# Fitting a nanobody to ribosome-binding factor A

How do you grip a surface where long, positively charged side chains sit beside small oily patches? Covering a charge means taking water away from it, while covering an oily patch calls for a close match in shape. This site on ribosome-binding factor A from Mycoplasmatota sets a nanobody both problems. Every structure and outcome here comes from computation, not measurement.

The target: MRSIPAARREEHLKQVLGIIIEGLDDKDLIFPSIIDIRLSNDLSVAKVFVSFFKKPNKGLEKLVSATNYIKKQLALYLKWRKIPNIIFKLDEVMEEGLKIDMIIKNIQSEKKPNI

The starting nanobody: EVQLVESGGGLVQAGGSLRLFCAASGFTVSEYTMAWLRQAPGKRREWVADILILGITVYADSVKDRFTISRDNAKNTVSLQMNSLKPEDTAIYFCARELPDPGADDDDIDAQFDYWGQGTQVTVSS

Backbone model:
């Protein structure tokens, strides 16, 4: 469970990143949305879970390629001693559900009835 | 000497509105992240809203779309417009200044701030 200070810092980052990503004006970023942010306790790493209306893999690729620019923009908006390393990932809820479903199906298909 | 003085609290019916003010002296409000926090009887202090140095505003989920934090640089004040007030908004509201170089998170929200006002009471009747 996140502490209240951690939730506050994640909301700072979410609002600022939203503005920065909107400003990228890239045709392959089709209605990007920040779904969730998981910030490490020492503020060194931020996992940023995103979704797109279309072409999610291409949109993710574009965000990853822009990471250095995004970090520079974060430094202008935030007065943190260290700007976290940003790791973009597609919406974890959908990704985790698919992974869990695949694991369950593989386990069930590998279990043969003992008769 | 750094001072923060809150005002504007009072008694209001549910659904009503109040505007809180925080007068700052000894520093320039636009050079810091400024915050409103609140403490209800028997509860820990709760973060409500921030206004960042470049004017970006950030809100706790419980007050999003009902409260608006703003800053008047000419008067060196921060304010909190509170609309659609609910009885659960009843609390002492504090204005606070964020530490310039925040460290790692912990469970104590108070540790993120170096100066506080004495608070202003908001009471929302049902």
């Amino acid at each position: 469970m996140r502490s209240i200070p951690a939730a506050r810092r994640e909301e700072h980052l979410k609002q600022v990143l939203g503005i920065i990503i909107e400003g990228l004006d890239d045709k392959d970023l089709i209605f990007p949305s920040i779904i969730d942010i998981r910030l490490s306790n020492d503020l060194s790493v931020a996992k940023v879970f995103v979704s797109f209306f279309k072409k999610p893999n291409k949109g993710l690729e574009k965000l990853v390629s822009a990471t250095n620019y995004i970090k520079k923009q974060l430094a202008l908006y935030l007065k943190w001693r260290k700007i976290p390393n940003i790791i973009f990932k597609l919406d974890e809820v959908m990704e985790e559900g698919l992974k869990i479903d695949m694991i369950i199906k593989n386990i069930q298909s590998e279990k043969k009835p003992n008769i | 000497e750094v001072q923060l003085v809150e005002s504007g609290g009072g008694l209001v019916q549910a659904g009503g509105s109040l505007r809180l003010f925080c007068a700052a002296s000894g520093f320039t409000v636009s050079e810091y992240t400024m915050a409103w926090l609140r403490q209800a009887p028997g509860k820990r202090r709760e973060w409500v809203a921030d206004i960042l140095i470049l004017g970006i505003t950030v809100y706790a989920d419980s007050v999003k779309d009902r409260f608006t934090i703003s800053r008047d640089n000419a008067k060196n004040t921060v304010s909190l417009q509170m609309n659609s007030l609910k009885p659960e908004d009843t609390a002492i509201y504090f204005c606070a200044r964020e530490l310039p170089d925040p460290g790692a998170d912990d469970d104590d929200i108070d540790a993120q701030f170096d100066y506080w006002g004495q608070g202003t009471q908001v009471t929302v009747s049902s």

Numbering is sequential along each chain, not by an antibody scheme. Residues belong to the nanobody unless marked as the target's. Each variant is built on and compared with the best design so far, called the template.

## Target arginines and the CDR2 edge

What does D50Q + P102L do? Predicted affinity falls steeply. In the template, D50 of the CDR2 loop forms a salt bridge with target R8 and a hydrogen bond with target H12, while P102 of CDR3 rests against target R9. The variant cannot be placed reliably. Losing the salt bridge is a plausible cause, but the two swaps are not separated.

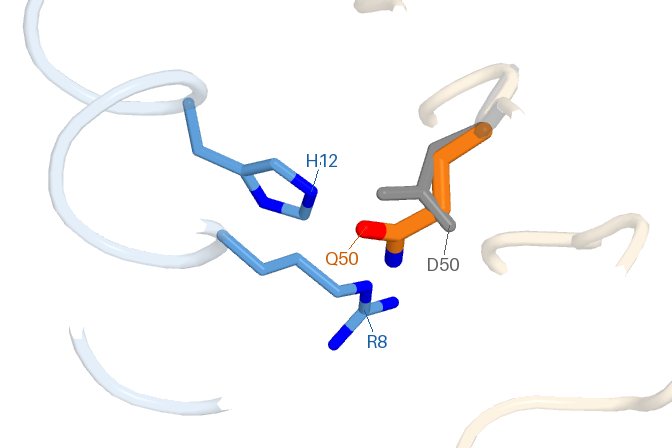
D50Q laid onto the template's pose near target R8 and H12, with the old side chain gray, the new one orange and target residues blue. In every panel, a dashed line is a polar contact in that particular model; the discussion ignores those that don't recur across predictions.

How does I56D + D105E fare? It underperforms in silico. I56 lies against target I19 and Y77, and aspartate keeps only the first contact. The salt bridge from framework K64 to target E11 also disappears. E105 gains hydrogen bonds to target S3 and the backbone of target A6, but these may not repay the cost of putting a charge on an oily patch.

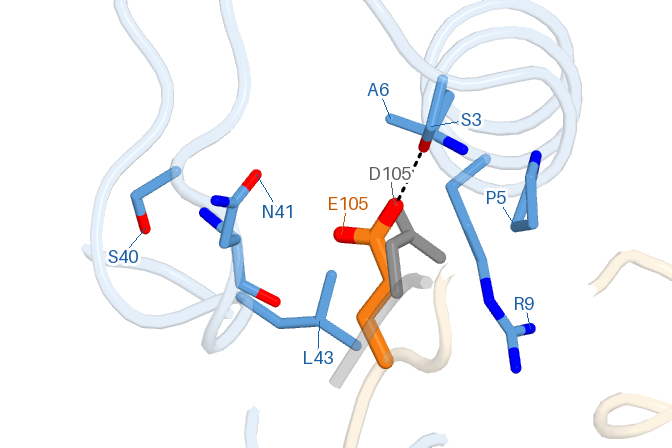
D105E among target S3, A6, N41 and L43.

Does I53L + D108F make a difference? Computed binding hardly moves, so the template stays. Leucine leans on target K79 as isoleucine does, and position 108 only grazes target P5 with either side chain.

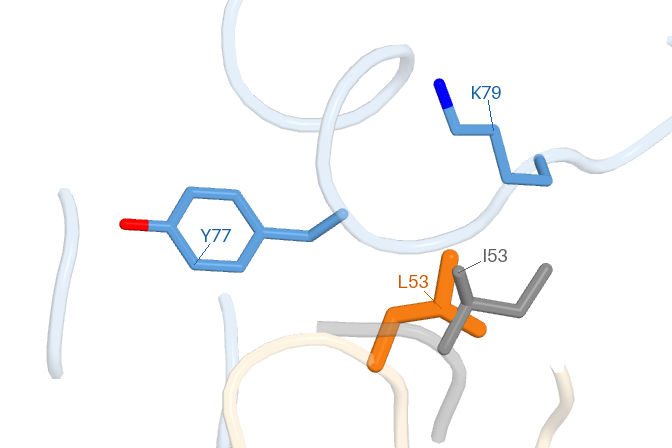
I53L beside target Y77 and K79.

What about E98I + G103L? The pair is predicted to diminish binding. E98 forms salt bridges with target R8 and R9, which isoleucine cannot do, and L103 finds no steady partner. The nanobody shifts, gaining some contacts while I56 leaves target Y77 and V58 leaves target H12 and Q15. The acid at 98 may help hold the pose.

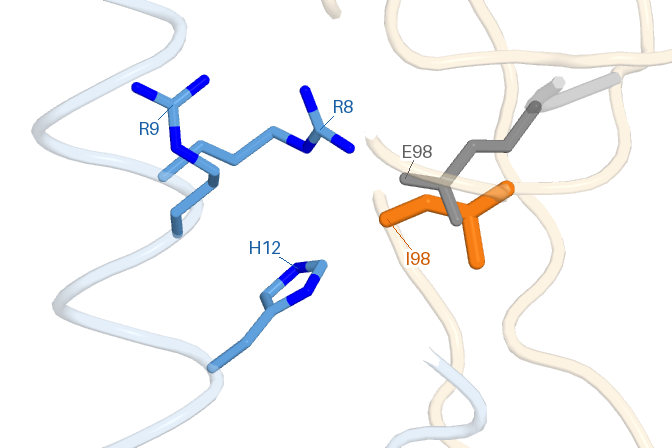
E98I with target R8, R9 and H12.

## CDR3 and the target loop around W80

What follows from P102L + Q112D? Predicted affinity rises, and this variant becomes the template. L102 keeps the contact with target R9, adds target W80, and forms backbone-to-backbone hydrogen bonds with target K79 and R81. Unlike proline, leucine has a backbone NH to donate. Meanwhile, D112 replaces a hydrogen bond to target R9 with salt bridges to target R8 and R9. Either swap could account for the gain.

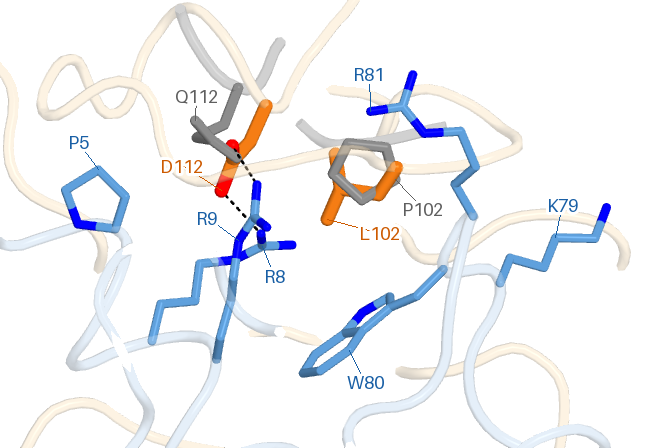
P102L and Q112D with target R8, R9, K79, W80 and R81.

Where does L54R + D105R + I109P lead? It is predicted to be tolerated, without a gain, and is not kept. R54 adds a hydrogen bond to the backbone of target L76. R105 trades its bond to target S3 for a network involving target A6, L39 and N41, plus a salt bridge with target E10. P109 keeps target I4 but loses target P5. A richer set of contacts need not mean stronger predicted binding.

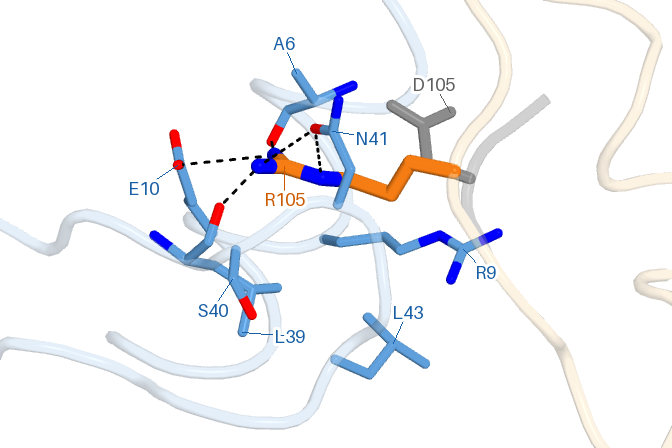
D105R near target A6, E10, L39 and N41.

Does I53E + Y59R change the picture? Predicted affinity stays about level, and the template stands. E53 gains a salt bridge with target K79, position 59 still only skims target E11, and L102 loses touch with target R9. The new charge pair may earn little more than it costs in displaced water.

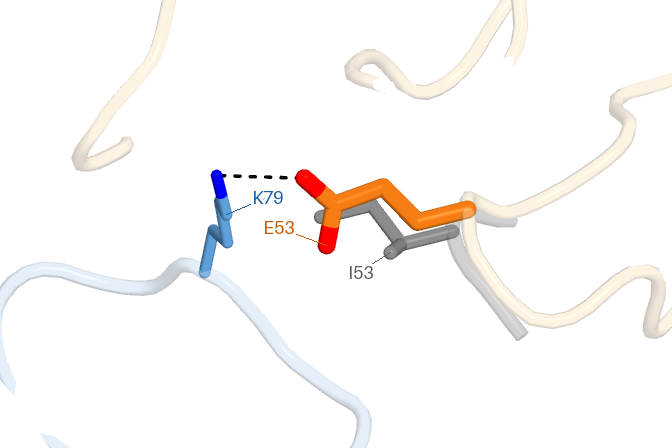
I53E next to target K79.

What happens with L102I alone? Computed binding goes down. Isoleucine retains target R9 and the backbone bond to target R81, but loses target W80 and the backbone bond to target K79. D105 also lets go of target S3. Branching closer to the backbone probably makes isoleucine a poorer fit, although it is just as oily.

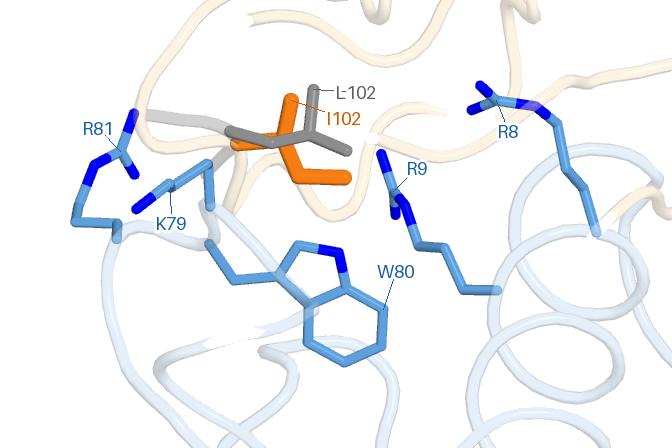
L102I with target R9, K79, W80 and R81.

## CDR3 between target L43 and W80

How does L54F + A104D + D106L compare? It outperforms the template in silico and takes its place. D106 has no stable partner, whereas L106 settles against target P5, A6, R9, N41 and L43, with a hydrogen bond from its backbone to target S3. D104 meets target L43, F54 keeps the contact with target Y77, and D105 loses its bond to target S3. Burying L106 looks like the main benefit, though no variant isolates it.

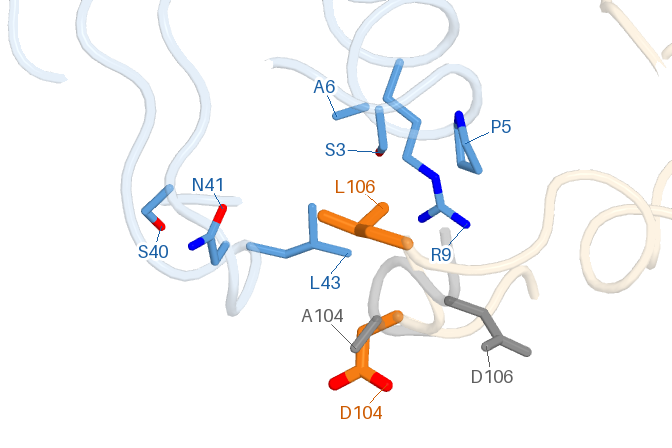
D106L and A104D among target S3, P5, A6, N41 and L43.

What if L102P + D112Q restores two starting residues? Predicted affinity falls sharply. Proline touches only target R9, giving up target W80 and both backbone bonds. Glutamine offers a hydrogen bond to target R9 in place of the salt bridges to both arginines.

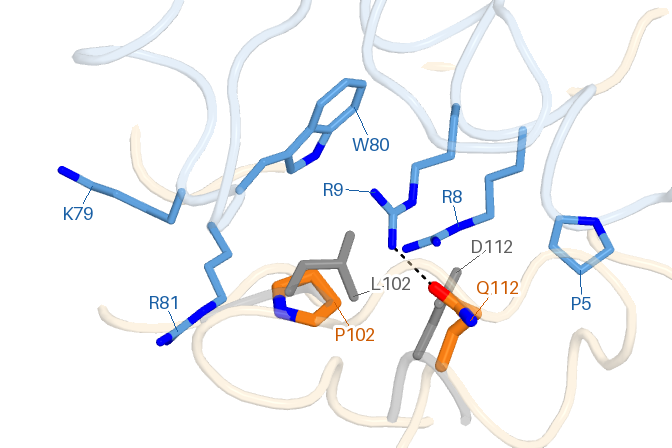
L102P and D112Q with target R8, R9, K79, W80 and R81.

And L102P by itself? It is predicted to be damaging, though less so than the pair. Here proline retains target W80 and the backbone bond to target R81, but loses target R9 and the bond to target K79. Together, the two reversions suggest that L102 and D112 each contribute, and both stay.

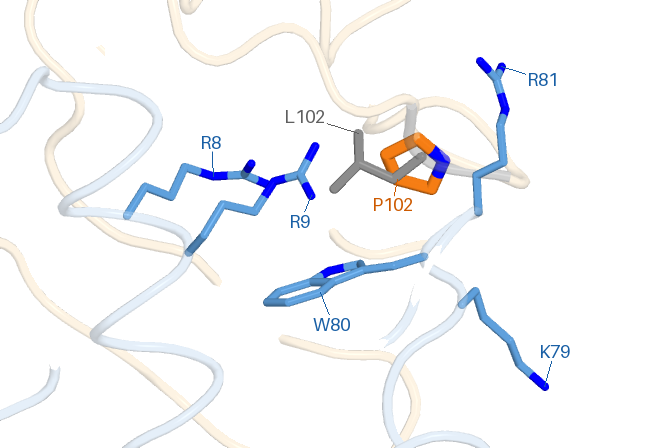
L102P near target R9, K79, W80 and R81.

## The fringe of CDR3

Does P100E matter? Computed binding is essentially unchanged, and proline remains. Either residue merely brushes target K79, so the added acid finds no salt bridge.

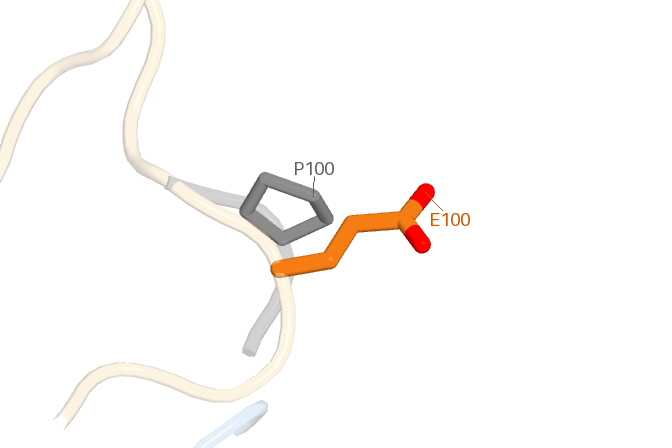
P100E, with no target residue close enough to be drawn.

What of L99P, one position earlier? It is predicted to boost binding and joins the template. L99 makes no lasting contact and P99 scarcely reaches target K79, so contacts do not explain the gain. Proline may stiffen the loop in a useful shape, but that is a guess.

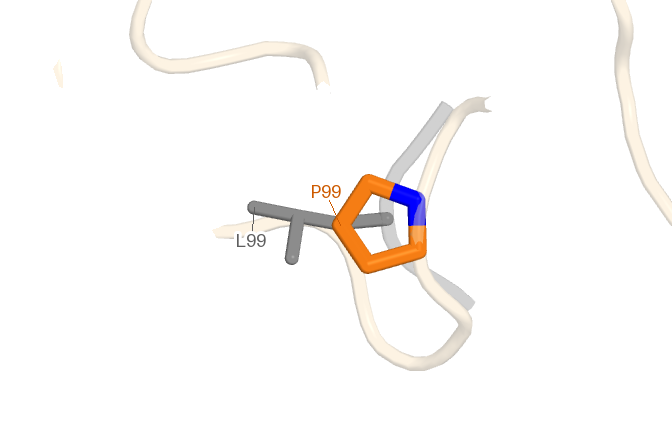
L99P, without any target residue in drawing range.

How does D105S play out? Predicted affinity holds roughly steady, and the swap is left behind. Both side chains only graze target P5 and R9. D101 loses a backbone bond to target K79 at no evident cost.

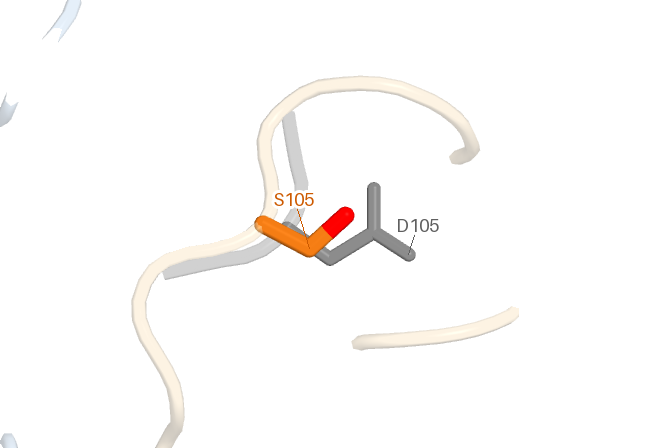
D105S, with no target residue near enough to show.

## The target helix around R9 and H12

What comes of L52K + T57F + D112K? The variant underperforms badly in silico and has no trustworthy pose. In the template, L52 rests on target H12, T57 lightly touches target Q15, and D112 pairs with target R8 and R9. A lysine at 112 would probably repel those arginines, although the other swaps may share the blame.

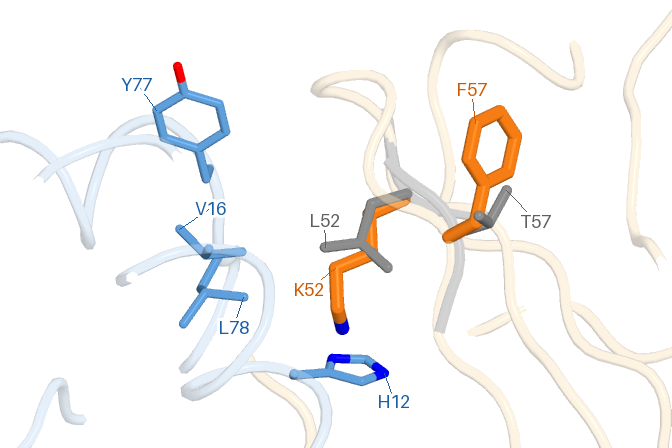
L52K and T57F laid onto the template's pose near target H12, V16, Y77 and L78.

What does L102G + L106E bring? Computed binding goes down a long way. Glycine loses target W80 and both backbone bonds, while glutamate keeps only a faint touch on target S3 and P5. D104 leaves target L43 and gains a salt bridge with target R81, which apparently cannot make up for two well-seated leucines.

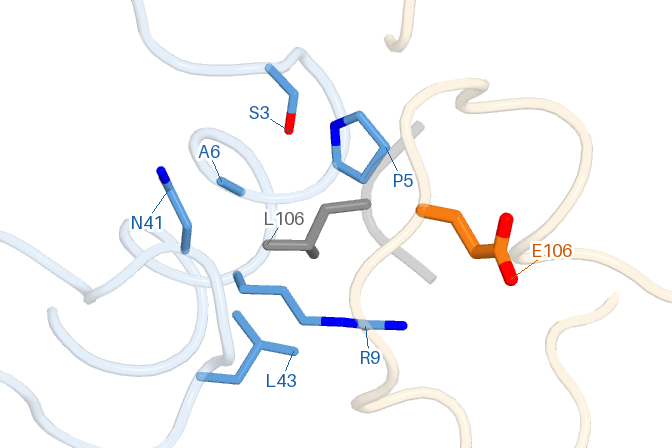
L106E among target S3, P5, A6, R9, N41 and L43.

## The whole interface

The best design carries L54F + L99P + P102L + A104D + D106L + Q112D. It far outperforms the starting nanobody in silico, and its interface is predicted with confidence.

Its sequence: EVQLVESGGGLVQAGGSLRLFCAASGFTVSEYTMAWLRQAPGKRREWVADILIFGITVYADSVKDRFTISRDNAKNTVSLQMNSLKPEDTAIYFCAREPPDLGDDLDDIDADFDYWGQGTQVTVSS

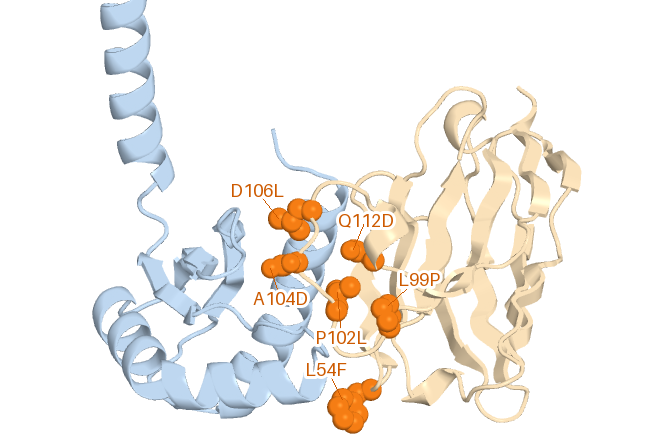
The final complex, with the target pale blue, the nanobody pale orange and side chains that differ from the start as orange spheres.

The predictions favor acids that meet the target's arginines directly: D50 and E98 at target R8, and D112 at target R8 and R9. The evidence is cleanest for D112, since the other two are only changed alongside further swaps.

They also favor well-shaped nonpolar side chains around those charges. Leucine at 102, against target R9 and W80 with its backbone bonded to target K79 and R81, does better than isoleucine or proline. Combined swaps support leucine at 106, by target P5 and L43, and isoleucine at 56, on target I19 and Y77. Proline is preferred at 99 despite making almost no contact, while positions 53, 100 and 105 appear permissive.

What the predictions discourage is neutralizing or reversing the acids facing target R8 and R9, placing charge at 56 or 106, and disturbing the backbone pairing at 102.